Student: The target is UPF0223 protein lp_2149 from Lactiplantibacillus plantarum.

Target sequence: MKMPKHNDNYQYPLDETWTTAEIIKVTTFYQAIEAANEGTIATADLLAAYRDFKTVVPAKSEEKRLARDYEAASGYRIYQTMRAAQETNKQRFQYRD

Starting nanobody: QVQLQESGGGLVQPGGSLRLSCAASGFTQDNALESWVRQAPGEGREWVSTISGKDGETYYADSVEGRFTIARDNVKNTLYLLMDSLKSDDTAVYYCARFDLYRGGWAEIYWGQGTQVTVSS

Predicted complex (target, then binder):
Amino acid sequence: MKMPKHNDNYQYPLDETWTTAEIIKVTTFYQAIEAANEGTIATADLLAAYRDFKTVVPAKSEEKRLARDYEAASGYRIYQTMRAAQETNKQRFQYRD
Amino acid sequence: QVQLQESGGGLVQPGGSLRLSCAASGFTQDNALESWVRQAPGEGREWVSTISGKDGETYYADSVEGRFTIARDNVKNTLYLLMDSLKSDDTAVYYCARFDLYRGGWAEIYWGQGTQVTVSS
Repeated sequence: MKMPKHNDNYQYPLDETWTTAEIIKVTTFYQAIEAANEGTIATADLLAAYRDFKTVVPAKSEEKRLARDYEAASGYRIYQTMRAAQETNKQRFQYRD
Repeated sequence: QVQLQESGGGLVQPGGSLRLSCAASGFTQDNALESWVRQAPGEGREWVSTISGKDGETYYADSVEGRFTIARDNVKNTLYLLMDSLKSDDTAVYYCARFDLYRGGWAEIYWGQGTQVTVSS
């Protein structure tokens, strides 16, 4: 993908208590999810971005809340994308519903 | 109405340098992060660098640290990426992105249209 698709009032769910470094990790993970849904991404890169995201959001309840808000804004499904990425043996990954 | 417009991309030899610019207009949120993100053919977007509008702190991806410098000119309202020691792996479309941060725990994201950087021998 060469152009942003989300100029029209697109929102990333964040937590106002996060530091700048934490925000970068979380938004990098959101963008890795977008890459997997819109094209391809190295499986290892997506999994690494998820690990970094989990250092910021260790609680499953908060992860689920952010995933719902992210899906409402973007249409992309974090849980389904990550489950497929964790189950594949492929070095390059894409997710399609 | 808000706008981000990148410029300064081009063709350069390995080891060369470029300076990218991103002119911003219409933004009113003081609490923002400004970033460069790149996308190589057939790849997802890769975060490159961020500068915080609040305190001027800078952040770099490991792949570019020591070679790239992010900076902001507040008079011209322009974000820069100074790229040195360019490699073929730096070939990508470079986007500026702005994250306006709001109370209540959300960001509004704005993207430029991108500028092509090609590093080729």

Tutor: All structures and binding changes here are computational predictions, not laboratory measurements.

Student: What do the binder mutations S52R, F99L and E108T do together?

Tutor: They are predicted to boost binding, so this mutant becomes the parent sequence. R52 hydrogen-bonds to target T20, which serine only grazes. L99 loosens phenylalanine's packing against target Y12 and T27, while T108, like glutamate, sits lightly by target N9 and Y10. The binder's G105 backbone also gains a hydrogen bond to target E16. No single mutation can take the credit.

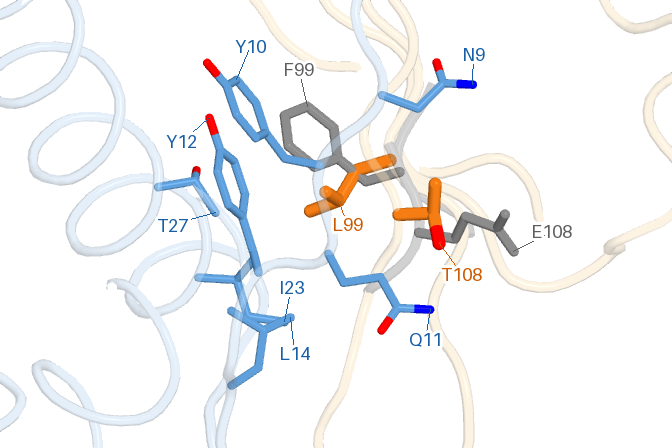
F99L and E108T near target N9, Y10, Y12 and T27, with old side chains gray, new ones orange and target residues blue. Throughout, dashed lines are the polar contacts of just the one model drawn; the text goes by what most predictions agree on, which may be fewer bonds.

Student: How about R103N, W106V and T108L?

Tutor: That combination is predicted to diminish binding. W106 spreads across target Q11, Y12, P13 and D69, whereas valine reaches only Q11. L108 also rests on Q11, and position 103 still just brushes target E16. Losing the broad tryptophan ring is a plausible cause, though it isn't isolated.

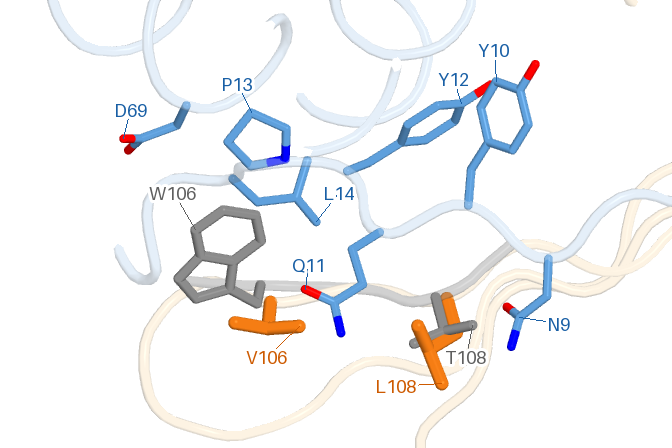
W106V and T108L with target Q11, Y12, P13 and D69.

Student: And I109G alone?

Tutor: It is predicted to diminish binding. Glycine keeps the backbone hydrogen bond to target Y10 but loses isoleucine's packing against Y10 and Y12. This target strand seems to need side-chain cover as well as backbone pairing.

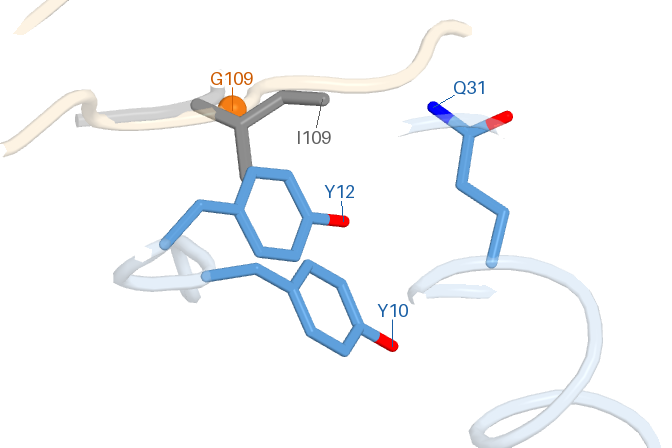
I109G with target Y10, Y12 and Q31.

Student: What happens with R52A?

Tutor: Predicted binding hardly moves, and the parent sequence keeps R52. Alanine gives up the hydrogen bond to target T20, so that bond may be dispensable, or offset by new ones elsewhere.

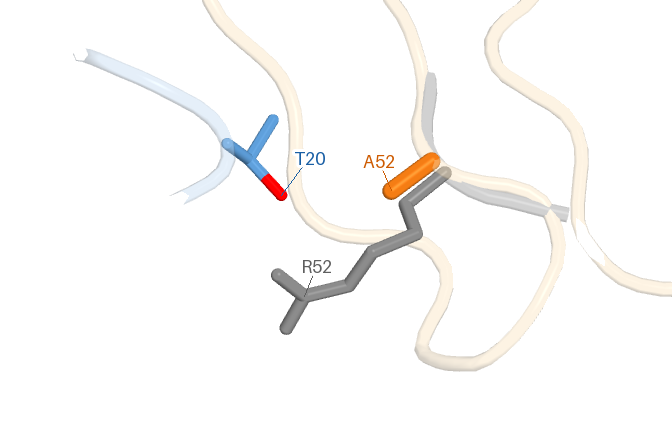
R52A beside target T20.

Student: What does G104N do?

Tutor: Binding is predicted to stay about level, so glycine remains. Asparagine only skims target E16, and binder positions 104 and 105 both lose their backbone hydrogen bonds to it. Contacts gained elsewhere may compensate.

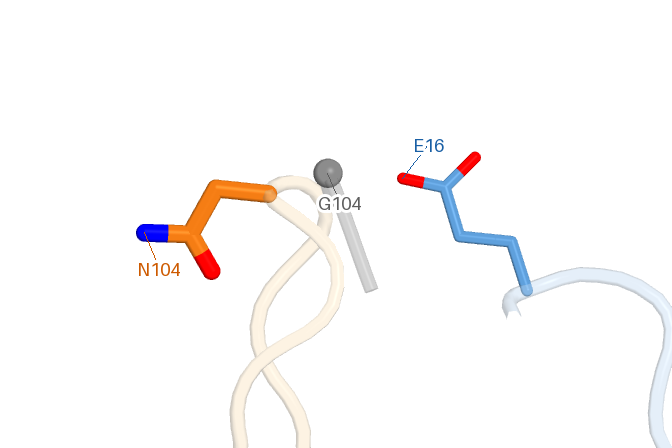
G104N beside target E16.

Student: And A107W?

Tutor: This mutation is predicted to diminish binding sharply. Alanine pairs with the backbone of target Y12 and nestles against L14. Tryptophan keeps both contacts and reaches target I23, but binder G104 and G105 lose their bonds to E16. Since G104N loses those harmlessly, the likelier problem is a bulky ring crowding a spot suited to a methyl group.

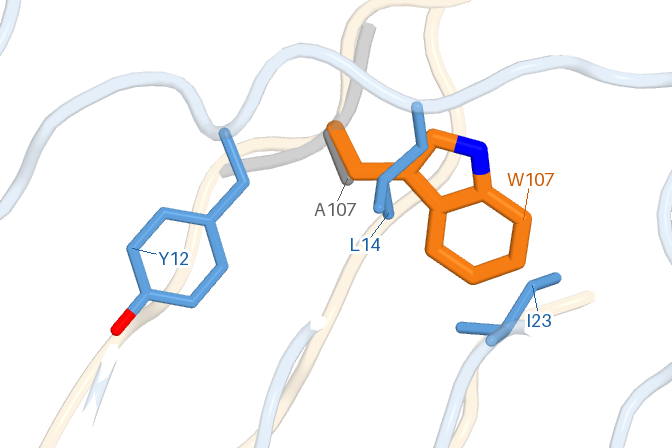
A107W with target Y12, L14 and I23.

Student: How does G105H fare?

Tutor: It is predicted to leave binding essentially unchanged and isn't kept. Histidine preserves the backbone pairing with target L14 and lies against E16 in place of glycine's hydrogen bond. There appears to be room for a side chain here.

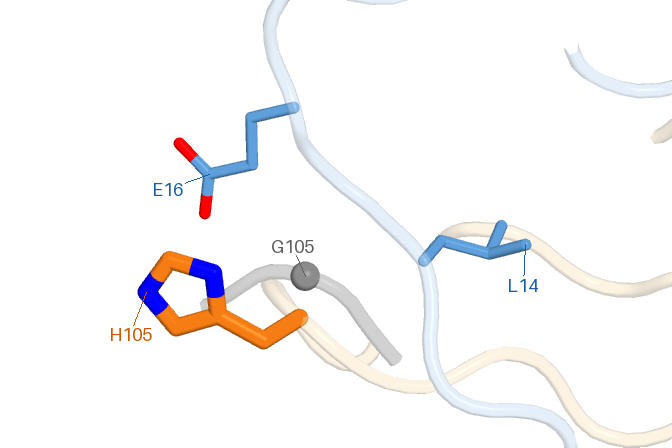
G105H with target L14 and E16.

Student: What about I109L?

Tutor: It is predicted to boost binding slightly and joins the parent sequence. Leucine retains the backbone bond to target Y10, while packing shifts from Y10 and Y12 to Y12 and Q31. Binder T108 also gains a hydrogen bond to target Q11, and binder W106 reaches target A73. Branching farther from the backbone may give a slightly better fit.

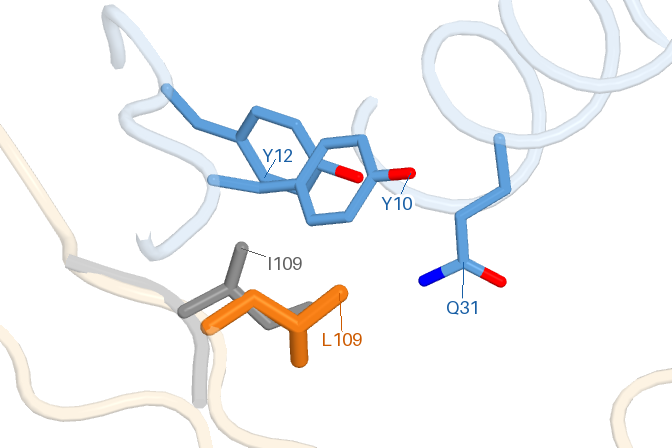
I109L with target Y10, Y12 and Q31.

Student: What comes of R103Y, G105Y and T108N?

Tutor: Together they are predicted to diminish binding. Y103 loses arginine's faint contact with target E16, while Y105 keeps the L14 pairing and both touches and hydrogen-bonds to E16. N108 gives up threonine's packing against target N9 and Q11 and its hydrogen bond to Q11. That loss may matter, but the effects can't be separated.

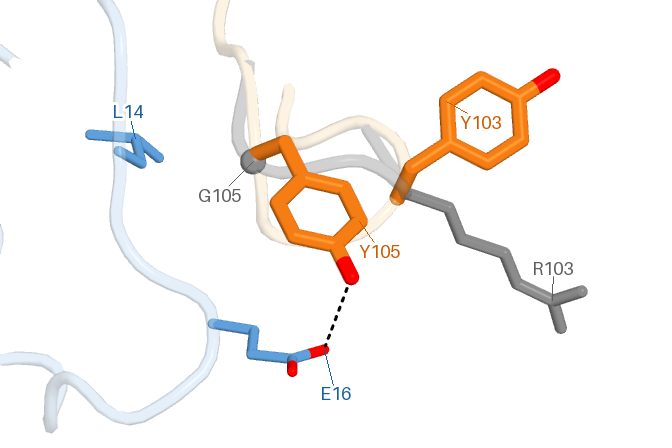
G105Y and R103Y with target L14 and E16.

Student: And R52A, R103D and L109I?

Tutor: This mutant is predicted to diminish binding, though with some doubt. A52 drops the bond to target T20, and I109 loses the contact with target Q31. D103 replaces a positive charge with a negative one near target E16, which could repel it. Undoing leucine's small advantage may contribute too.

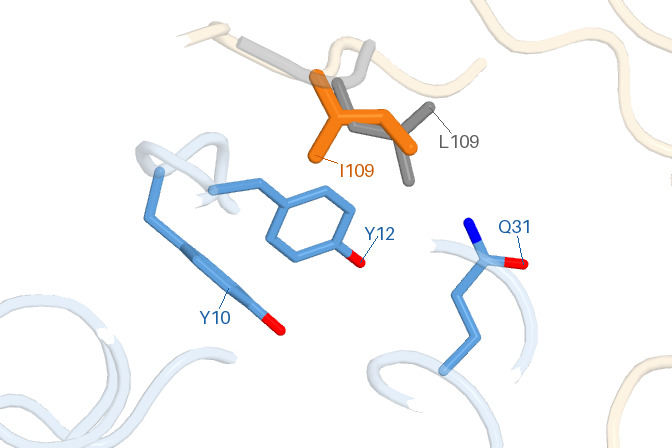
L109I with target Y10, Y12 and Q31.

Student: What does T108Y do by itself?

Tutor: Tyrosine is predicted to diminish binding. It still leans on target Q11, but loses the hydrogen bond to it and the packing against N9. Threonine's compact, branched shape suits strands and probably places its hydroxyl better.

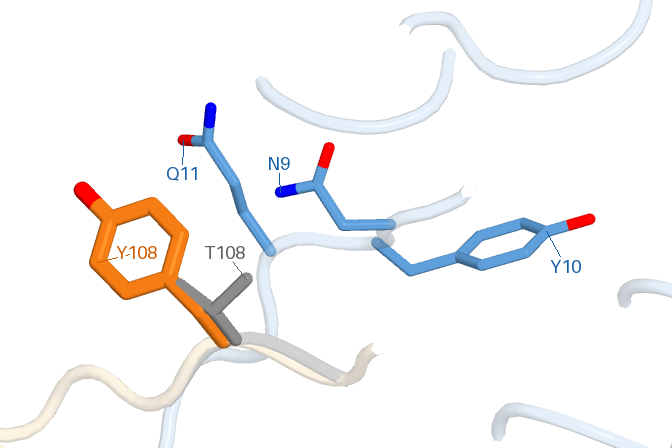
T108Y with target N9, Y10 and Q11.

Student: How about L99M?

Tutor: No real change in binding is predicted, so leucine stays. Methionine settles against target Y12 and T27, which leucine only grazes, while binder T108 loses its packing on target Q11. Closer contact at 99 brings no evident benefit.

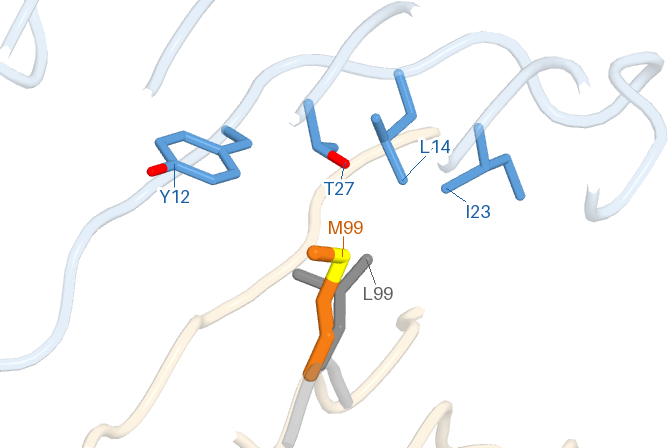
L99M with target Y12, L14, I23 and T27.

Student: And R103S?

Tutor: Serine is predicted to boost binding a little, and this mutant becomes the parent sequence. Both residues make only glancing contact with target E16, so the contacts don't explain the gain.

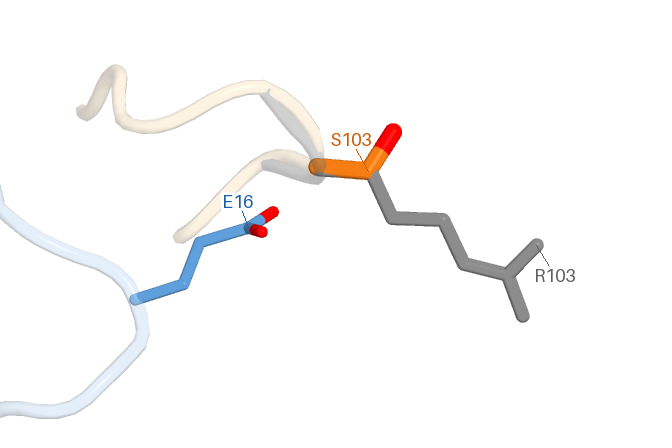
R103S beside target E16.

Student: What happens with L101I, T108V and L109N?

Tutor: The set is predicted to diminish binding. I101 sits more snugly on target L14, but V108, lacking a hydroxyl, trades target N9 and Q11 for H6, and polar N109 loses Q31. Binder W106 also stops packing against target Q11, Y12 and P13. These losses along the strand plausibly outweigh the gains.

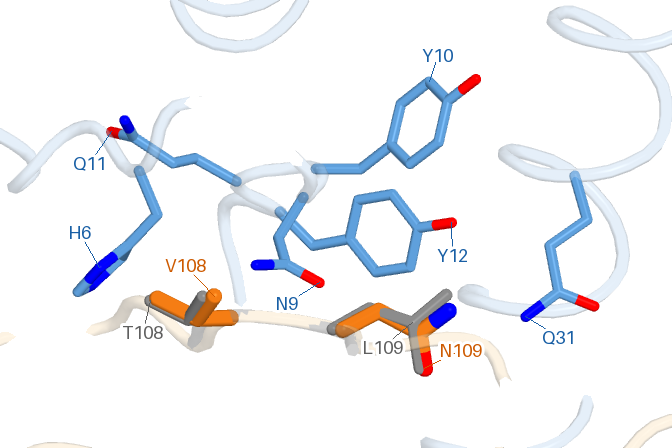
L109N and T108V with target H6, N9, Q11, Y12 and Q31.

Student: What about R52S, Y59Q and L109F?

Tutor: These mutations are predicted to diminish binding. S52 loses the hydrogen bond to target T20, although binder E57 forms one. Q59 keeps target I24 but exchanges T20 for A21. F109 retains leucine's contacts and adds packing on target Y10. Removing the ring at 59 or adding bulk at 109 could be responsible.

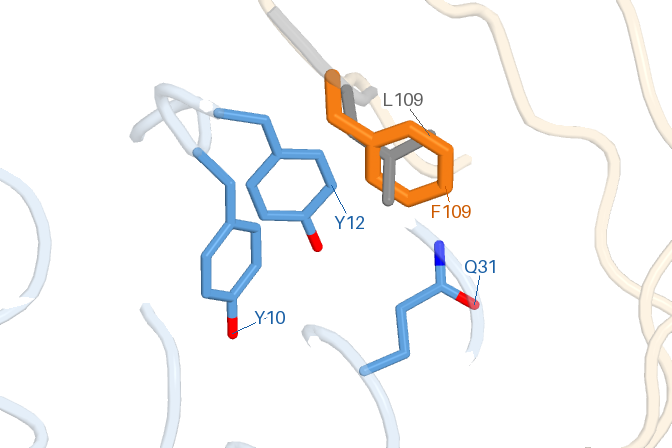
L109F with target Y10, Y12 and Q31.

Student: Which design comes out best overall?

Tutor: The one carrying S52R, F99L, R103S, E108T and I109L. Together these are predicted to boost binding greatly over the start, and the interface is modelled with confidence.

Its sequence: QVQLQESGGGLVQPGGSLRLSCAASGFTQDNALESWVRQAPGEGREWVSTIRGKDGETYYADSVEGRFTIARDNVKNTLYLLMDSLKSDDTAVYYCARLDLYSGGWATLYWGQGTQVTVSS

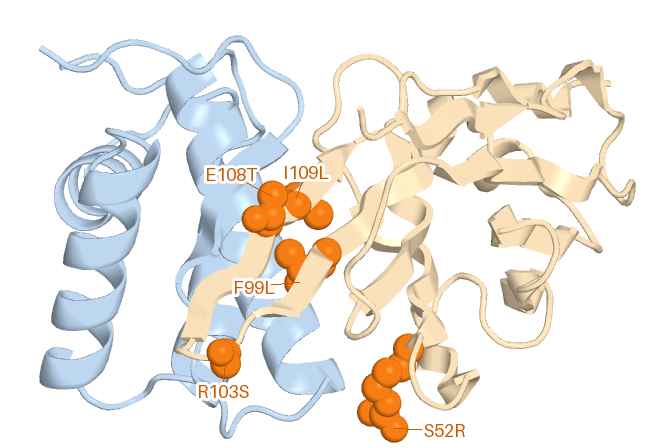
The final complex, with the target pale blue, the binder pale orange and side chains that differ from the start as orange spheres.

Student: So what does this target want from a binder?

Tutor: The predictions favor a CDR3, the nanobody's third binding loop, that pairs backbone to backbone along the target's strand. Binder positions 105, 107 and 109 bond to target L14, Y12 and Y10, and framework W111 extends the pairing to target D8. Alongside, binder L33, W47, T50 and Y59 cover the target helix at T20, I23 and I24, though none is varied alone.

Along the strand, the predictions favor a small alanine at 107, threonine at 108 to hydrogen-bond with target Q11, and a medium hydrophobic residue at 109, with leucine just ahead of isoleucine. A broad tryptophan at 106 also looks valuable, on evidence from combined mutations. Serine is slightly preferred to arginine at 103, while positions 52, 99, 104 and 105 tolerate the single mutations tried.

They argue most strongly against bulk at 107, and also against tyrosine at 108, glycine at 109 and, tentatively, a negative charge near target E16.